# Designing a minibinder against the formaldehyde-activating enzyme GFA

How can a small helical protein cover nonpolar side chains without stranding the charges and backbone groups beside them? That was the problem posed by this site on GFA, the glutathione-dependent formaldehyde-activating enzyme from Pseudomonadota, where largely hydrophobic strands were bordered by loops carrying acidic residues.

Target sequence: MPKITGRCLCGAVHYESDAEPVMVAACHCTTCQKNTGSAFSLNVVMPTGSVTIHGDSLKTYAEQADDAAEPFYRSFCTQCGSPITGQGAAYPGIMFIKAGTLDDPSWVKPDMHLWCSEKQPWLQIVDTGKQCQAGPE

Starting binder, 94 residues: GSEEFERVFEELRELVKKPFESEEEVQRAAELMKRLAQLAQENSKKPAARRAAQFQPLMFDHMLENGIEIDFFNYLSSEELDRIANILRRFHHQ

Backbone model:
């Protein structure tokens, strides 16, 4: 049995992995808010080669920030819209799974919170994850 | 500075040229990558490079604290590890 399994809302895209997650990171930046339609993205960080993804409806959006040398690639299901993964050259050796697509997310606890300077002001972080303001500078 | 970056970079490249023979070698590689990432973070000028370089030292520190580097490095080939080092070098020069 794979250790990690997940799927999009409609089930057309699904994935598995036997790898231990590297960490769980919540990103509070506005880009992640737009990508997920939520106050933050919750990401399970995995080794790049460790996740097998299935489904013909998987599509990738190449996000090119003006100040970035390389795109950040965000995958999603074209049938239901669920965001699934993120990966980019700025984060070599790892990829990100959107924790909301996990079949069993009950073990997920943030190890760190990134971009707390852009966190929605009503959101109160009560877990023990490291809180980072960055943010560049 | 740049002299330290190049020394650490060369040590890492030599270490990852062959399969790791011990957990100590894996831990050393993770420490070297952490140091490269710290130096890149301190030196990079472009906002995107600085944002990415900020995450890497935290990630490697977390791995080392929790023994995760042992499993993580099993998923990466020597080529992939070398590629990580080269990307950190690019951030350092940006």
């Amino acid at each position: 049995m794979p250790k990690i399994t997940g799927r999009c809302l409609c089930g057309a895209v699904h994935y598995e992995s036997d790898a231990e997650p590297v960490m769980v990171a919540a990103c509070h930046c506005t880009t992640c808010q737009k990508n997920t339609g939520s106050a933050f993205s919750l990401n399970v960080v995995m080794p790049t080669g460790s996740v097998t993804i299935h489904g013909d409806s998987l599509k990738t959006y190449a996000e090119q920030a003006d100040d970035a040398a390389e795109p950040f690639y965000r995958s999603f299901c074209t049938q239901c819209g669920s965001p699934i993964t993120g990966q980019g050259a700025a984060y070599p050796g790892i990829m990100f799974i959107k924790a909301g697509t996990l079949d069993d997310p009950s073990w997920v606890k943030p190890d760190m919170h990134l971009w707390c300077s852009e966190k929605q002001p009503w959101l109160q972080i009560v877990d023990t994850g490291k809180q980072c303001q960055a943010g560049p500078e | 500075g740049s002299e330290e970056f190049e020394r650490v970079f060369e040590e890492l490249r030599e270490l990852v040229k062959k399969p790791f023979e011990s957990e100590e070698e894996v831990q050393r590689a993770a420490e070297l990558m952490k140091r490269l990432a710290q130096l890149a973070q301190e030196n990079s000028k472009k906002p995107a490079a600085r944002r990415a370089a900020q995450f890497q030292p935290l990630m490697f520190d977390h791995m080392l604290e929790n023994g995760i580097e042992i499993d993580f490095f099993n998923y990466l080939s020597s080529e992939e590890l070398d590629r990580i080092a080269n990307i950190l070098r690019r951030f350092h020069h940006q």

All structures and binding effects were computed rather than measured, and may be mistaken. Each mutant was built on the best design so far, initially the starting binder, and compared with it.

## 1. M63L

Let's talk about M63L, in binder helix 3, where methionine rested against target V22. The change was predicted to hurt binding badly. No reliable complex emerged, but branched leucine may have fitted less well than flexible methionine.

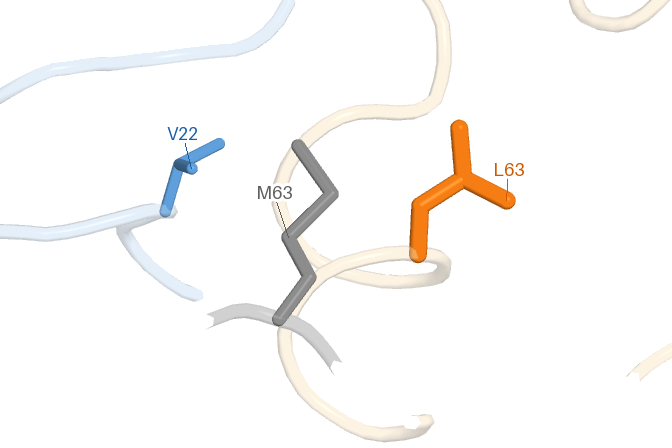
M63L overlaid on the earlier pose near target V22, with the old side chain gray, the new one orange and target residues blue. Each close-up shows one of several predicted models, with close polar atoms joined by dashes; only those that persist from model to model count as bonds in the text.

## 2. Q54S

Binder Q54, also in helix 3, only grazed target A134 and G135. Our model estimated that Q54S greatly diminished binding. The mutant's placement was uncertain, and such faint contacts did not explain the loss.

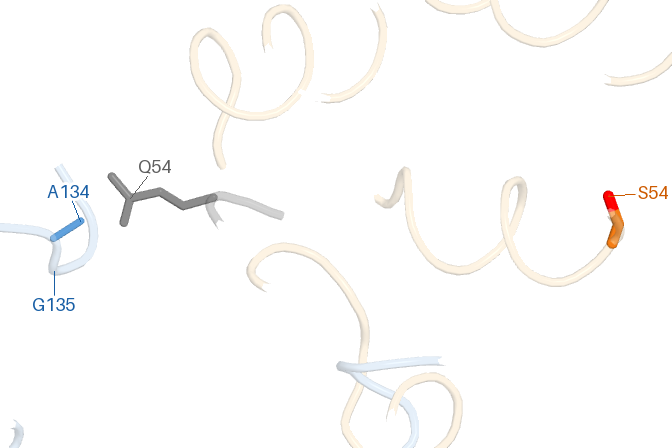
Q54S overlaid on the earlier pose, beside target A134 and G135.

## 3. D71E

Binder D71, in helix 4, lightly brushed target E20. Note on D71E: predicted binding went sharply down. No dependable pose was found. The longer side chain may have brought two negative charges closer together.

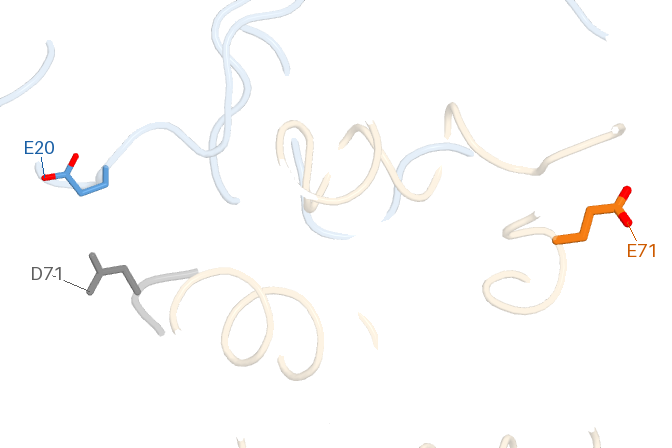
D71E superimposed on the earlier pose, beside target E20.

## 4. Y75W

Binder Y75, in helix 4, lay against target A19, P47 and S50 and hydrogen-bonded to the A19 backbone. Introduced into the binder, Y75W gave a severely compromised predicted affinity. The complex was poorly defined; tryptophan was perhaps too bulky here.

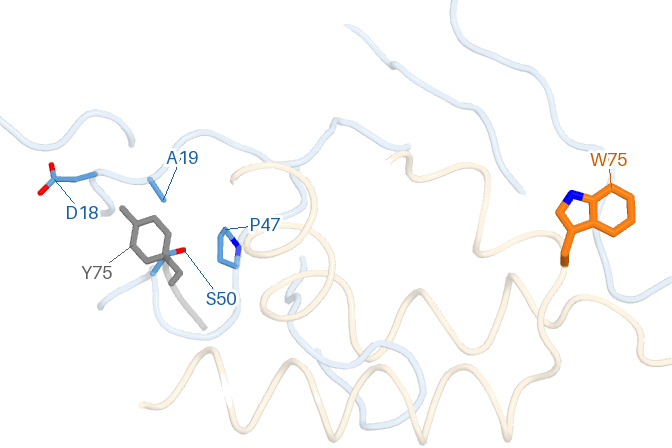
Y75W overlaid on the earlier pose, with target D18, A19, P47 and S50.

## 5. F55L/Y75R/I87V

Binder F55, in helix 3, nestled among target M23, Y91, I94, M112 and L114. Binder Y75 met target A19, P47 and S50, while I87, in helix 5, touched target P92. Model output for F55L/Y75R/I87V: heavily impaired binding. No trustworthy structure resulted, and the loss could not be assigned to any one change.

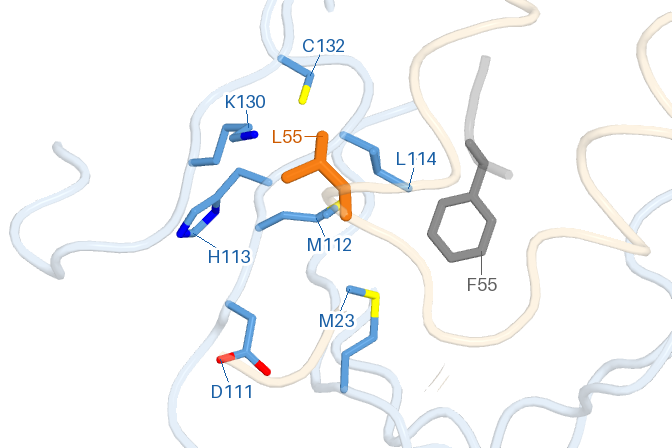
F55L overlaid on the earlier pose, with target residues including M23, M112 and L114.

## 6. F72M

Binder F72, in helix 4, sat against target V22, P47, G93 and I94. As modelled, F72M in the binder greatly weakened binding. The mutant had no clear placement, suggesting that a flexible chain could not replace the broad, flat ring.

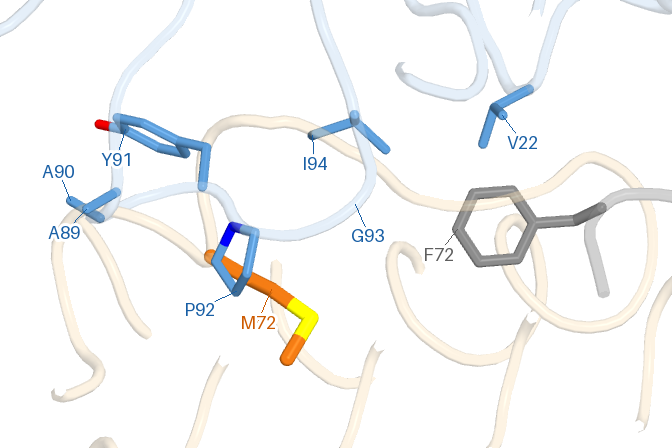
F72M superimposed on the earlier pose, with target residues including V22, G93 and I94.

## 7. F72T

Let's talk about F72T, which replaced the same ring, beside target V22 and I94, with a small polar side chain. It was predicted to hurt binding severely. The pose was again unreliable, and threonine probably covered too little nonpolar surface.

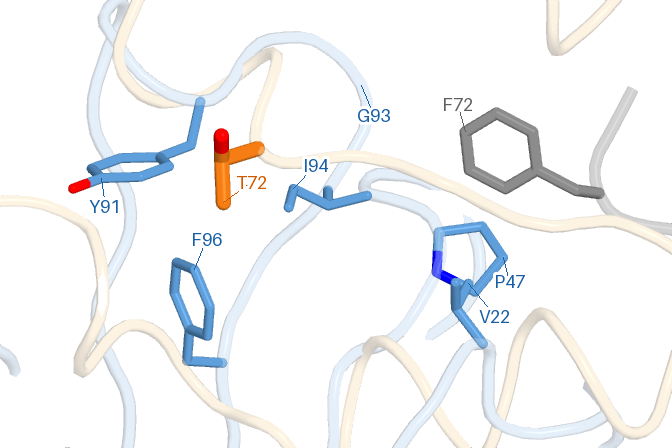
F72T overlaid on the earlier pose, with target residues including V22, P47 and I94.

## 8. R50K

Binder R50, in helix 3, had no persistent contact with the target. Our model estimated that R50K sharply diminished binding. The mutant could not be placed reliably despite keeping its charge, and the contacts offered no explanation.

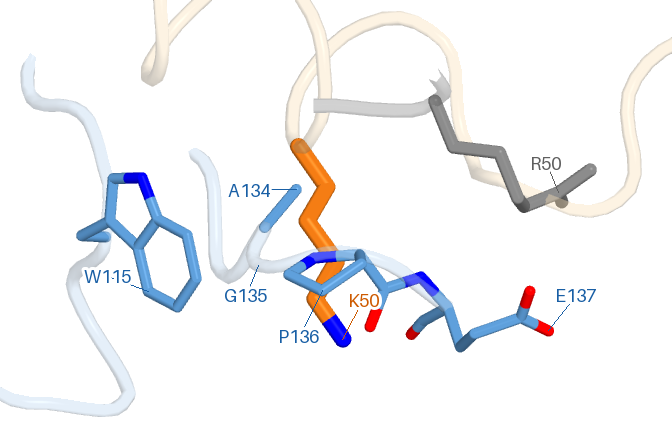
R50K overlaid on the earlier pose, with target W115 and A134 through E137.

## 9. I84W

Binder I84, in helix 5, leaned on target P92 and G93. Note on I84W: computed binding fell steeply. No convincing complex formed, possibly because the large indole crowded this target loop.

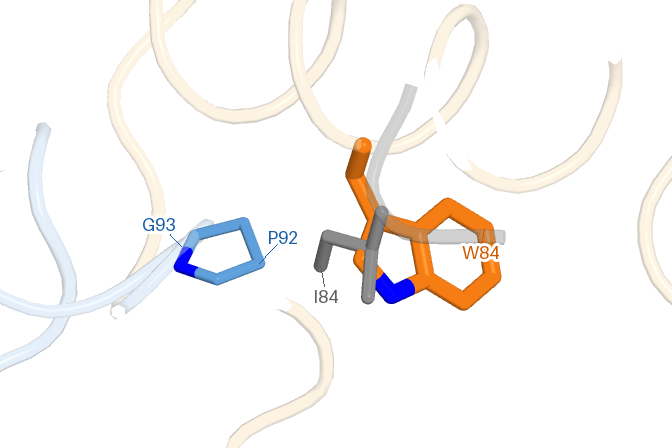
I84W superimposed on the earlier pose, beside target P92 and G93.

## 10. Y75D

This change put an acid in place of binder Y75, which touched target A19, P47 and S50. Introduced into the binder, Y75D left the expected affinity badly compromised. Aspartate made no lasting target contact. It was probably too short to replace the ring, and nearby target acids may have repelled it.

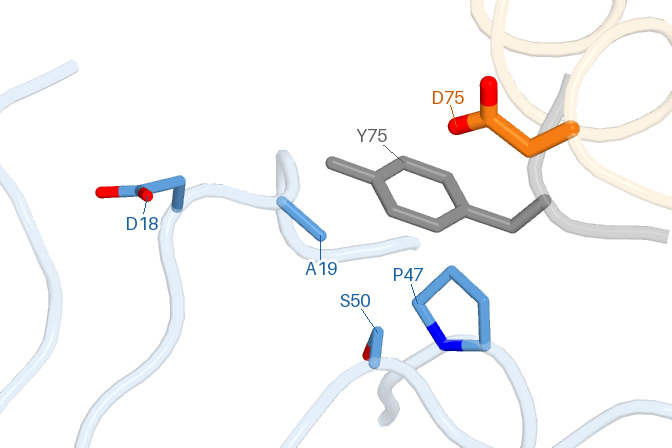
Y75D with target D18, A19, P47 and S50.

## 11. A48F/I84A/F91Y

Binder A48, in helix 3, touched target D67 and A68. In helix 5, I84 met target P92 and G93, and F91 met target A90. Model output for A48F/I84A/F91Y: greatly impaired binding. The arrangement was uncertain; crowding at position 48, lost packing at 84 or the new hydroxyl at 91 could each have contributed.

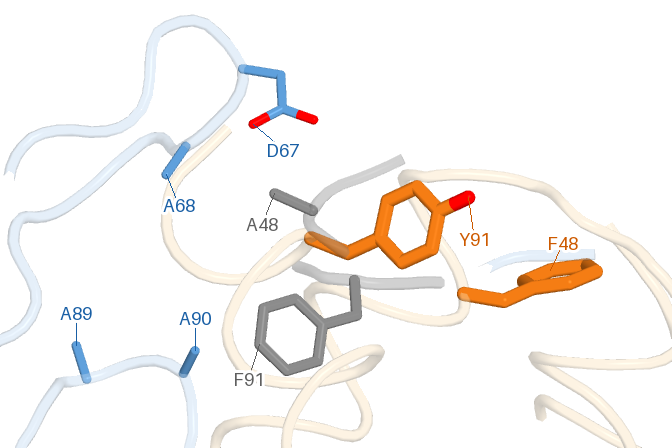
A48F and F91Y overlaid on the earlier pose, with target D67, A68, A89 and A90.

## 12. F55I

Binder F55 contacted the hydrophobic cluster of target M23, Y91, I94, M112 and L114. In the prediction, F55I in the binder weakened binding drastically. No credible pose emerged. Since isoleucine is also nonpolar, the ring's size and shape probably mattered.

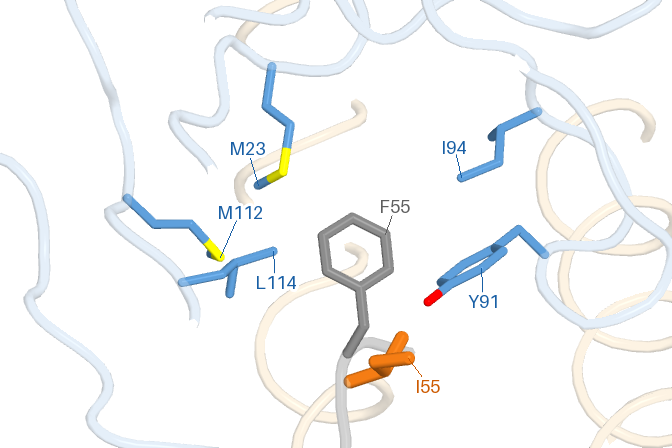
F55I overlaid on the earlier pose, with target M23, Y91, I94, M112 and L114.

## 13. I68K

Let's talk about I68K, in binder helix 4, where isoleucine touched target V22. It was predicted to help binding, and this mutant replaced the starting binder as the best design so far. K68 formed a salt bridge with target E20, while binder Y75 lost its hydrogen bond to the target A19 backbone. Pairing with an acid at the edge of the hydrophobic patch apparently outweighed the lost contacts.

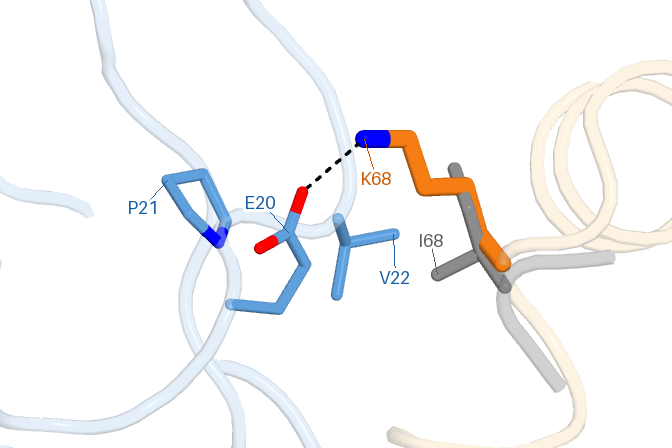
I68K with target E20, P21 and V22.

## 14. R51H

In the binder now carrying I68K, R51 of helix 3 formed a salt bridge with target D67 and lay against target W115. Our model estimated that R51H greatly diminished binding, so it was not kept. Histidine still touched W115 and hydrogen-bonded to target Y91 and W115. Binder K68 gained packing against target E20, while binder D71 lost it. The new hydrogen bonds seemingly could not make up for the missing salt bridge.

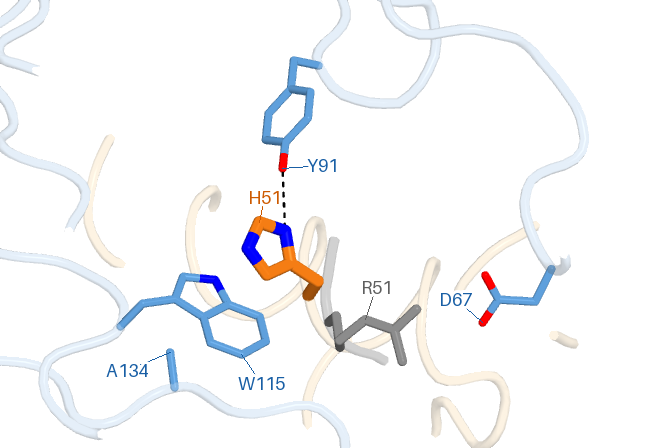
R51H with target D67, Y91, W115 and A134.

## 15. V16I/Q56Y/Y75H

Binder V16, in helix 1, had no regular target contact. Q56, in helix 3, hydrogen-bonded to the target A90 backbone and touched target P92, while binder Y75 lay on target A19, P47 and S50. Note on V16I/Q56Y/Y75H: predicted binding went up, and all three changes joined I68K in the best design so far.

Y56 packed against target Y91 and hydrogen-bonded to the target P92 backbone. H75 retained contact with target A19 and P47, and I16 still did not engage the target. Elsewhere, binder A52 reached target Y91, binder L76 reached target G93, and binder D71 hydrogen-bonded to the target E20 backbone. The new tyrosine plausibly improved the fit against the loop, but no mutant separated these changes.

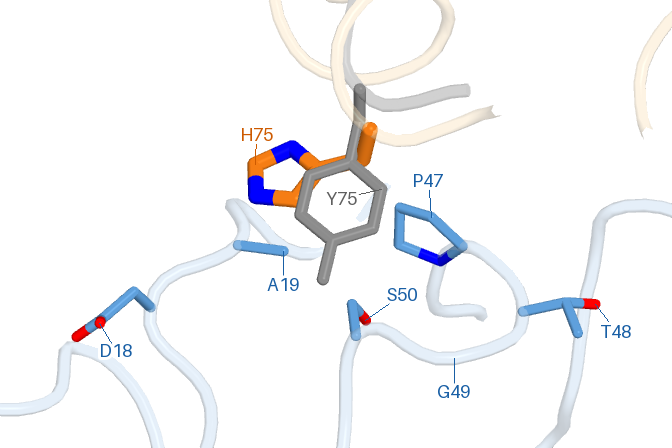
Y75H with target D18, A19 and P47 through S50.

## 16. F72I

Binder F72 still rested on target V22, P47, G93 and I94. Model output for F72I: severely impaired binding, so phenylalanine stayed. Isoleucine reached V22 and P47 but not G93 or I94, and binder D71 stopped packing against target E20. Together with F72M and F72T, this suggested that the ring was needed to span the patch.

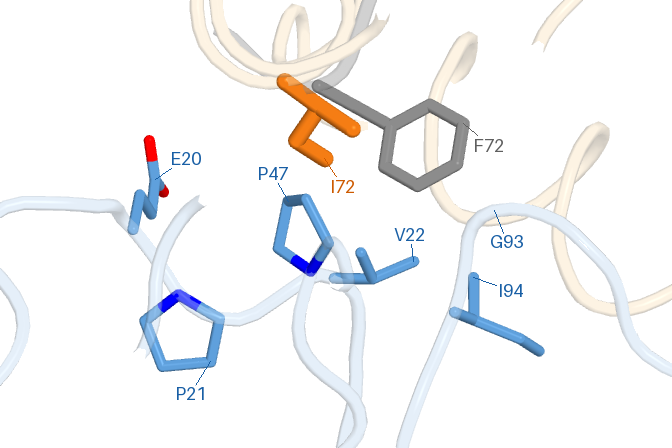
F72I with target E20, P21, V22, P47, G93 and I94.

## 17. H62Y

Binder H62, in helix 3, touched target M23 and D111. As computed, H62Y in the binder greatly weakened binding and was dropped. Tyrosine kept those contacts and added a hydrogen bond to D111. Binder Q54 and L58 reached target P136, and binder K68 hydrogen-bonded to the target P21 backbone.

However, binder R51 lost its salt bridge to target D67, and binder D71 lost both its packing and its like-charge proximity to target E20. The larger ring may have shifted the binder at the expense of that bridge, echoing R51H.

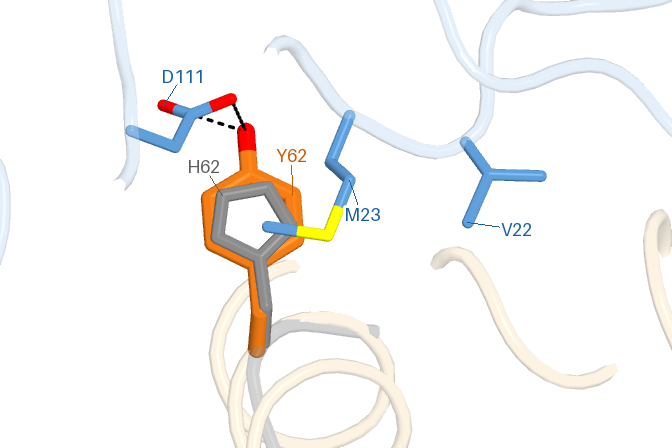
H62Y with target V22, M23 and D111.

## What this target wants from a binder

The best design overall carried V16I/Q56Y/I68K/Y75H and was predicted to bind far better than the start.

Final sequence: GSEEFERVFEELRELIKKPFESEEEVQRAAELMKRLAQLAQENSKKPAARRAAQFYPLMFDHMLENGKEIDFFNHLSSEELDRIANILRRFHHQ

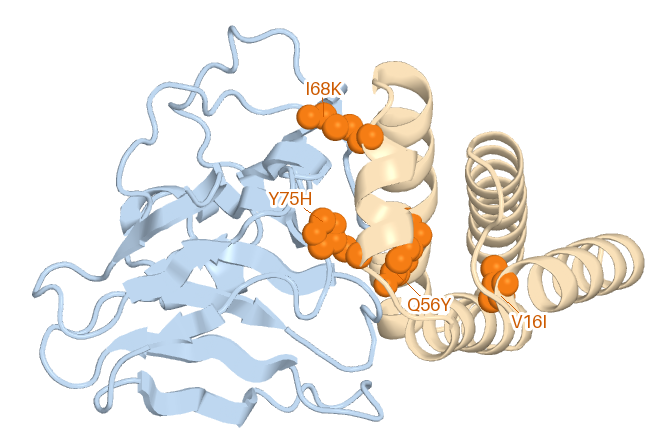
The whole final complex, with the target pale blue, the binder pale orange and side chains that differ from the start as orange spheres.

The predictions favored a hydrophobic center with phenylalanine at binder positions 55 and 72, covering target V22, M23, P47, I94 and M112. Binder L58, M59 and M63 supported it, histidine suited position 62, and I84 and I87 rested on target P92.

Around that center, they favored positive side chains facing acids: binder R51 with target D67, and binder K68 with target E20. The final model also paired binder D61 with target K130. Tyrosine at binder position 56 and histidine at 75 were favored together with V16I, though their separate contributions remained unknown.

The predictions argued against nonaromatic replacements at binder positions 55 and 72, larger rings at 62 and 75, tryptophan at 84, aspartate at 75, and trading the R51 salt bridge for hydrogen bonds. Even the mild-looking M63L, Q54S, D71E and R50K were strongly disfavored, so chemical similarity alone was a poor guide.